Biochemist: The target is arsenate reductase from Bacteroidota: MKVYGITNCNTVKKALDWFKANHVAYEFHDFKKSGISESKLAEWSKKAGYEKLMNKQGLTWKGLEPAVKESITNEKAAFNLLQEKTSIIKRPVIEDGDFLFFGFDEAVYAKHFAKG

The starting nanobody, numbered sequentially rather than by an antibody scheme, is: QVQLQESGGGLVQPGGSLRLSCAASGFKVKDNFMSWVRQAPGEGREWVSSITAFKGSTFYADSVKGRFTIARDNVKNTLYLLMDSLKSDDTAVYYCARRDIGSPDNRKMYWGQGTQVTVSS

Predicted complex (target, then binder):
């Protein structure tokens, strides 16, 4: 299982603490150290839609110029922004085979890890 | 060695109640993510309920929410599923499950043999 995020984010810490307590193995991808490839963003967008990748409630999004926000009308524009400003990506991203989930939700995690 | 033994299934009328038990050995129930899943005839496995390691947060499928209760007895090392207001749709084999910590595949599970629950008039 792969977990993408930023180590100093409270929501990411909650998710990692939950995985450790419940003996869930994972590999961590730090956006700040490694960035994110366009191909990975495209993979996530195919499953969830590019709009679900973006945290529009965070300070980085709210600090963008209005013209920049208005320019995000398609997948390519979104990917260019997300690669430049990875702090806009919803985090953590949980990728476990076909399972893809954005954020921390203990009930969603419990349901996924209860299945054989 | 990890072993799980389910019991307490049976035939019950609609609206009835049952308590399923899962006796665990080779590990502590309180230290593990534990689940109940069920399988009706001709269907895939359906998640029913889970309880998290240590903290013991409980979660339920929408189909059983408000009717079923997962609980654990750490002294007896036993997991329970208390089932109330049973419906015919609850007819299934019920399994107690634990994750296989030794597997790199997070979806690998230890299962019990299951206990049959039949809800019929």
């Amino acid at each position: 299982m792969k977990v993408y995020g930023i180590t100093n984010c409270n929501t990411v810490k909650k998710a990692l603490d939950w995985f450790k307590a419940n003996h869930v193995a994972y590999e961590f991808h730090d956006f700040k150290k490694s960035g994110i490839s366009e191909s990975k963003l495209a993979e996530w967008s195919k499953k969830a839609g590019y709009e679900k990748l973006m945290n529009k409630q965070g300070l980085t999004w709210k600090g963008l110029e209005p013209a920049v926000k208005e320019s995000i009308t398609n997948e390519k524009a979104a990917f260019n922004l997300l690669q430049e400003k990875t702090s806009i990506i919803k985090r953590p991203v949980i990728e476990d085979g076909d399972f893809l989930f954005f954020g921390f939700d203990e009930a969603v995690y419990a349901k996924h890890f209860a299945k054989g | 060695q990890v072993q799980l033994q389910e019991s307490g299934g049976g035939l019950v009328q609609p609206g009835g109640s049952l308590r399923l038990s899962c006796a665990a050995s080779g590990f502590k129930v309180k230290d593990n993510f534990m689940s109940w899943v069920r399988q009706a005839p001709g269907e895939g496995r359906e998640w029913v309920s889970s309880i998290t390691a240590f903290k013991g947060s409980t979660f339920y499928a929408d189909s059983v929410k408000g009717r079923f209760t997962i609980a654990r007895d750490n002294v007896k090392n036993t997991l329970y599923l208390l089932m109330d207001s049973l419906k015919s749709d609850d007819t299934a084999v019920y399994y107690c499950a634990r994750r296989d910590i030794g597997s790199p595949d997070n979806r690998k599970m230890y299962w019990g043999q299951g206990t049959q629950v039949t809800v019929s008039s």

Structural biologist: All structures and binding effects here are computed predictions, not measurements.

Biochemist: The first round changes binder serine 50 to tryptophan, in CDR2. What happens?

Structural biologist: Ser50 only grazes the target's helical residues Ala110 and Ala114. The predicted effect is positive, making this the current lead. Trp50 packs against both alanines and target Lys111, probably filling space that serine leaves empty. The pose shifts too: binder Phe54 reaches target Asn22 and His23, while binder Trp47 loses its packing on Lys111 and Ala114.

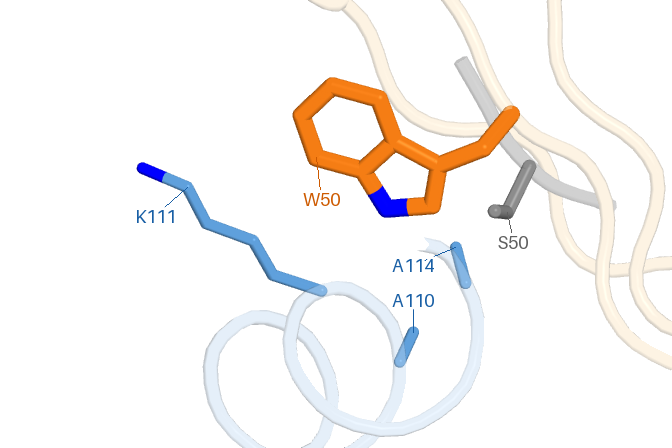
Serine 50 to tryptophan, with the old side chain gray, the new one orange, and target Ala110, Lys111 and Ala114 blue. Each close-up shows one of several predicted models, with close polar atoms joined by dashes; the discussion ignores those that don't recur across predictions.

Biochemist: What about arginine 107 to lysine, in CDR3?

Structural biologist: Arg107 forms a salt bridge with target Asp96. The predicted effect is neutral, so arginine stays. Lysine makes no steady target contact, which suggests the bridge contributes little.

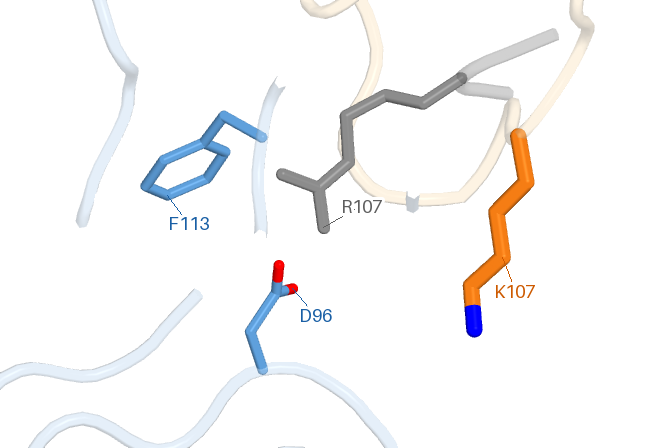
Arginine 107 to lysine, with target Asp96 and Phe113.

Biochemist: And binder tryptophan 50 to leucine?

Structural biologist: Trp50 lies against target Ala110, Lys111 and Ala114. This change has a strongly negative predicted effect. No reliable pose emerges; leucine is hydrophobic, but may be too small to cover that surface.

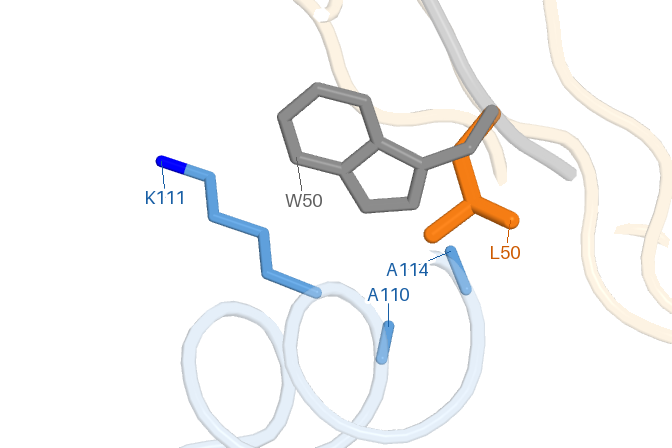
Tryptophan 50 to leucine, with target Ala110, Lys111 and Ala114.

Biochemist: How does phenylalanine 59 to asparagine fare, in CDR2?

Structural biologist: Phe59 rests on target Glu106, Ala107 and Ala110. The predicted effect is strongly negative, and the binder's placement becomes uncertain. Alanines leave a helix face open to a flat ring, which a small polar amide probably cannot replace.

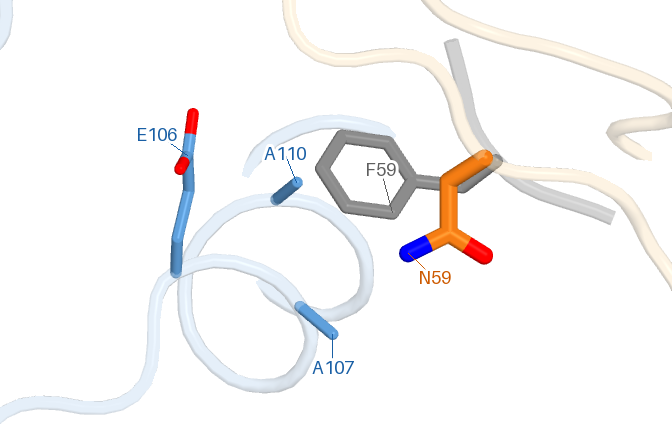
Phenylalanine 59 to asparagine, with target Glu106, Ala107 and Ala110.

Biochemist: What does binder tryptophan 50 to aspartate do?

Structural biologist: It replaces the ring covering target Ala110, Lys111 and Ala114, with a sharply negative predicted effect. There is no dependable pose. Lost packing and a charge beside the alanines likely outweigh any attraction to the lysine.

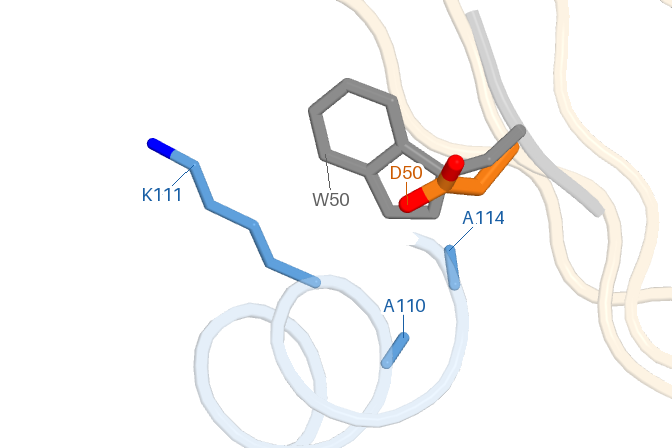
Tryptophan 50 to aspartate, laid onto the earlier design's pose, with target Ala110, Lys111 and Ala114.

Biochemist: And phenylalanine 54 to asparagine, in CDR2?

Structural biologist: Phe54 leans on target Asn22 and His23, where a helix gives way to a loop. Here the predicted effect is positive, and Asn54 joins the current lead. It hydrogen-bonds to target His23 and the backbone of Ala21, while binder Ala53 gains a backbone hydrogen bond to Asn22. This polar edge seems to suit an amide better than a ring.

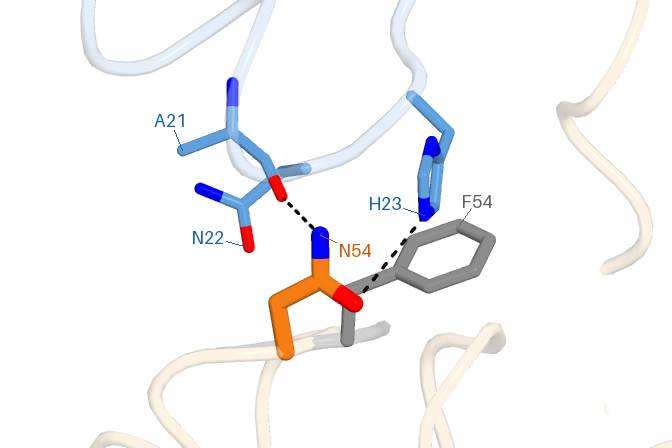
Phenylalanine 54 to asparagine, with target Ala21, Asn22 and His23.

Biochemist: What comes of binder tryptophan 50 to glutamine?

Structural biologist: Trp50 contacts target Ala110, Lys111 and Ala114. The predicted effect is heavily negative, with no trustworthy pose. Glutamine can donate a hydrogen bond, as tryptophan can, but lacks the broad face that presumably matters here.

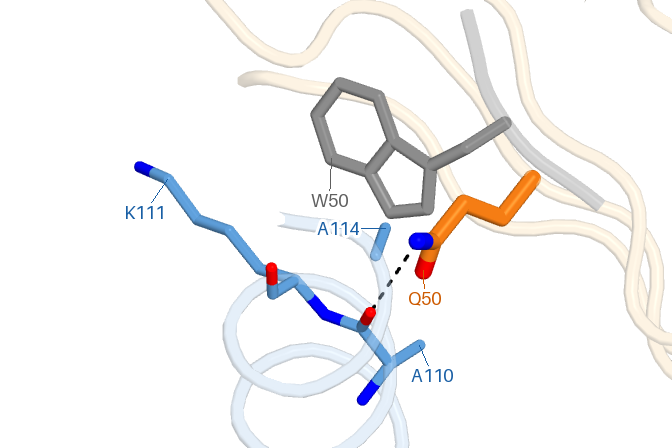
Tryptophan 50 to glutamine, with target Ala110, Lys111 and Ala114.

Biochemist: And binder tryptophan 50 to serine, now that Asn54 is present?

Structural biologist: Taking the ring off target Ala110, Lys111 and Ala114 has a strongly negative predicted effect. Serine just brushes the alanines, and the binder shifts. Despite some new contacts, its Asn54 loses both hydrogen bonds and its Ser57 loses one to target Glu106. Trp50 may therefore help position the rest of CDR2.

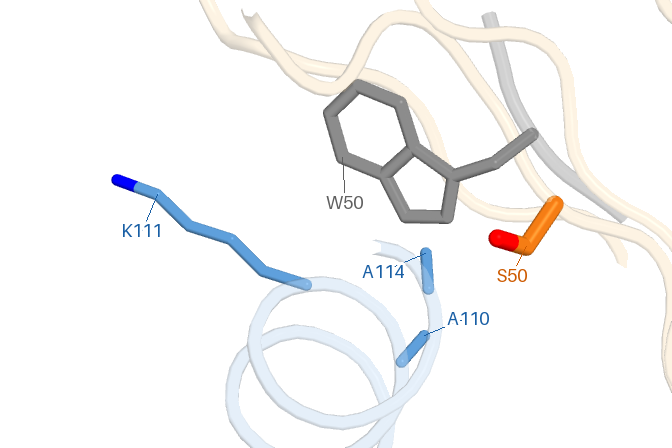
Tryptophan 50 to serine, with target Ala110, Lys111 and Ala114.

Biochemist: The next round changes isoleucine 101 to serine, in CDR3. How does it go?

Structural biologist: Ile101 skims target Asn22 through Ala25, and Phe113. The predicted effect is positive, so Ser101 is carried forward. It packs against target His23. Binder Asp31 gains a backbone hydrogen bond to that histidine as Asn54 loses its bond there, and binder Lys55 forms a salt bridge with target Glu106. The smaller residue may let the loops settle better.

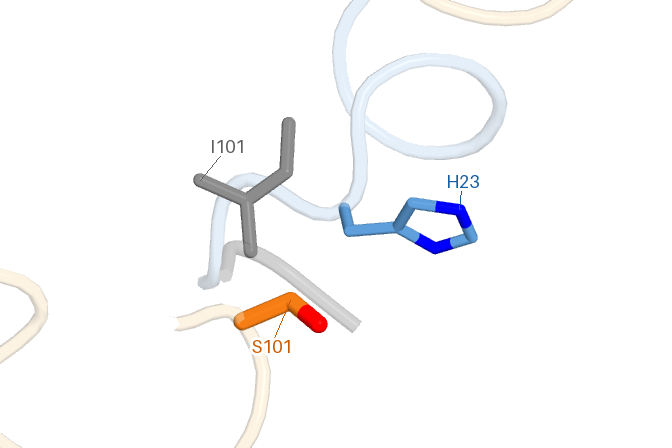
Isoleucine 101 to serine, with the old binder laid onto the new pose beside target His23.

Biochemist: What does tryptophan 50 to serine do in this current lead?

Structural biologist: Trp50 still covers target Ala110, Lys111 and Ala114, and the predicted effect is again strongly negative. Serine hardly reaches the alanines. Binder Phe33, Ser35 and Trp47 pick up packing, apparently too little to compensate, while the Asn54 hydrogen bond and Lys55 salt bridge disappear.

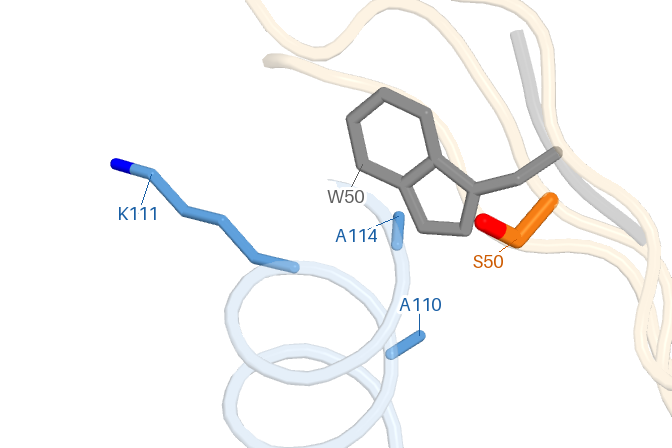
Tryptophan 50 to serine, beside target Ala110, Lys111 and Ala114.

Biochemist: And aspartate 31 to tyrosine, in CDR1?

Structural biologist: Asp31 hydrogen-bonds through its backbone to target His23. The predicted effect is about neutral, and aspartate stays. Tyrosine keeps the same bond, which probably explains why the side chain matters little.

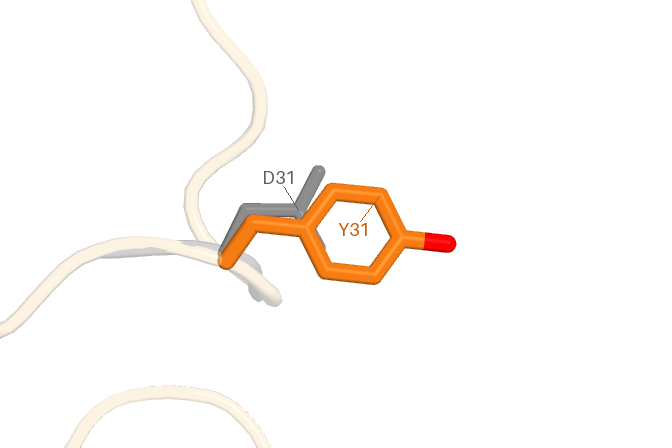
Aspartate 31 to tyrosine, with no target residue close enough to draw.

Biochemist: How about asparagine 106 to tryptophan, in CDR3?

Structural biologist: Binder Asn106 lightly touches target His23, Val24, Ala25 and Gly116. The predicted effect comes out negative. Tryptophan packs against target Asp96 and Phe113, so the contacts alone don't explain the loss.

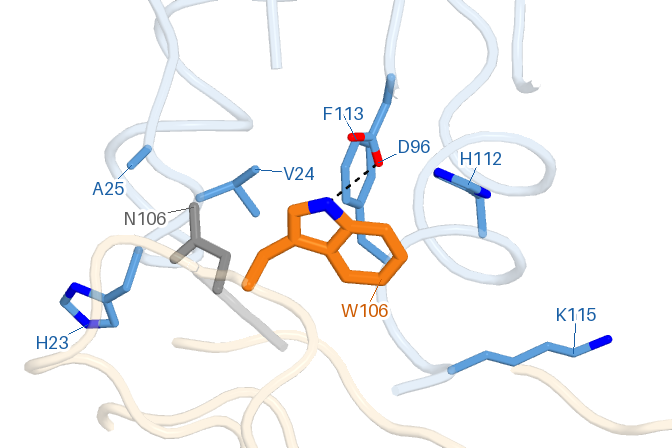
Asparagine 106 to tryptophan, with target residues including His23, Val24, Ala25, Asp96 and Phe113.

Biochemist: And phenylalanine 33 to tryptophan, in CDR1?

Structural biologist: Phe33 spans two target helices, touching Trp18 and Asn22 on one and Ala110 and Ala114 on the other. A strongly negative predicted effect follows, without a reliable pose. The larger ring may not fit this space.

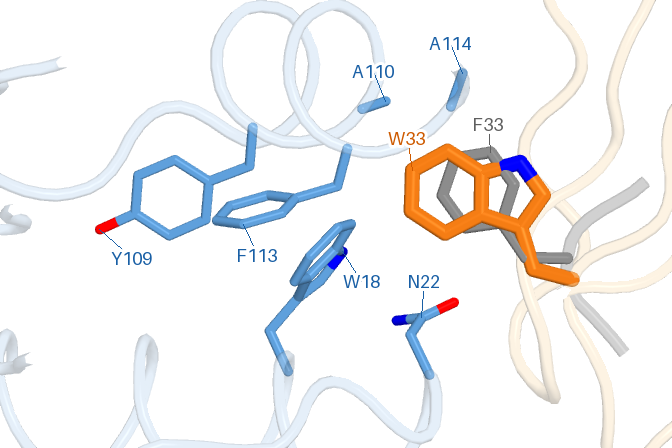
Phenylalanine 33 to tryptophan, with target residues including Trp18, Asn22, Ala110 and Ala114.

Biochemist: What happens with binder phenylalanine 59 to arginine?

Structural biologist: Phe59 sits over target Glu106, Ala107 and Ala110. The predicted effect is steeply negative, leaving the pose unresolved. Arginine could in principle pair with the glutamate but, like asparagine, probably cannot reproduce the ring's nonpolar packing.

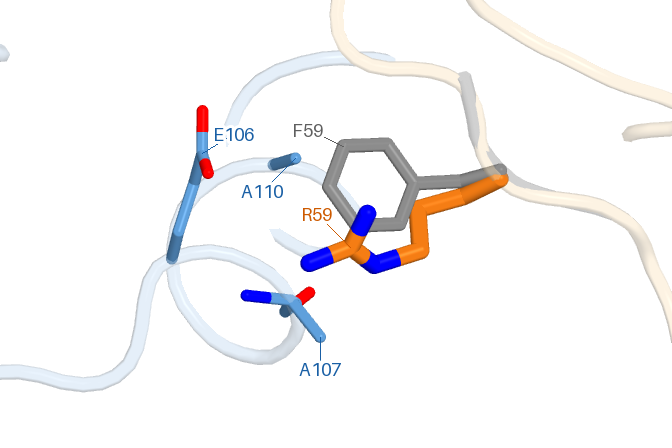
Phenylalanine 59 to arginine, laid onto the earlier design's pose, with target Glu106, Ala107 and Ala110.

Biochemist: And binder tryptophan 50 to tyrosine?

Structural biologist: Trp50 presses against target Ala110, Lys111 and Ala114. The predicted effect is negative, though less so than for the other replacements here. Tyrosine keeps those partners, suggesting that a smaller aromatic ring does part of the job.

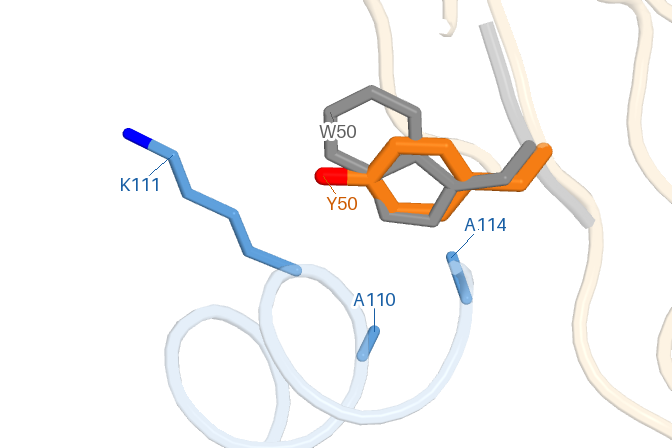
Tryptophan 50 to tyrosine, with target Ala110, Lys111 and Ala114.

Biochemist: What about serine 57 to aspartate, in CDR2?

Structural biologist: Ser57 hydrogen-bonds to target Glu106. The change has a negative predicted effect. Aspartate puts its carboxylate close to the glutamate's, likely trading a hydrogen bond for repulsion.

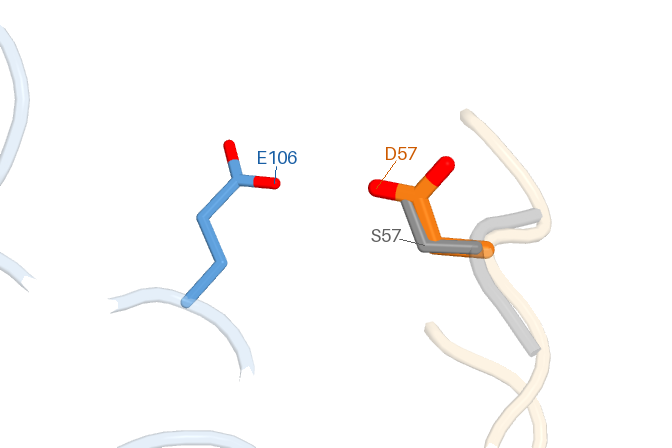
Serine 57 to aspartate, with target Glu106.

Biochemist: Which design comes out best?

Structural biologist: The one carrying Trp50, Asn54 and Ser101. Its interface is modelled with confidence, and its predicted binding is far better than the starting design's. Its sequence is: QVQLQESGGGLVQPGGSLRLSCAASGFKVKDNFMSWVRQAPGEGREWVSWITANKGSTFYADSVKGRFTIARDNVKNTLYLLMDSLKSDDTAVYYCARRDSGSPDNRKMYWGQGTQVTVSS

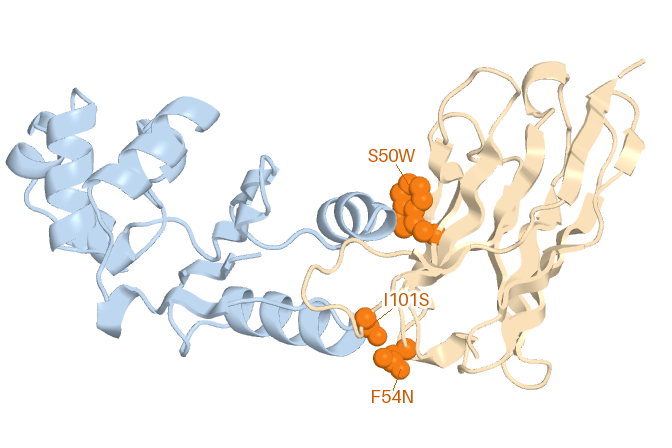
The final complex, with the target pale blue, the binder pale orange, and side chains that differ from the start as orange spheres.

Biochemist: So what does this target want from a binder?

Structural biologist: The predictions favor aromatic rings over the target's alanine-rich helix face, each sized to its site. On the binder, that means tryptophan at 50, where tyrosine falls short and leucine, glutamine, aspartate and serine fall far short. It also means phenylalanine at 59 rather than asparagine or arginine, and phenylalanine at 33 rather than the bulkier tryptophan.

Around that core, they favor small polar residues: Asn54 and Ser101 by target Ala21 to His23, and Ser57 facing target Glu106, where a negative charge is best avoided. Binder positions 31 and 107 tolerate the changes tried, while tryptophan at binder position 106 is disfavored despite its added packing.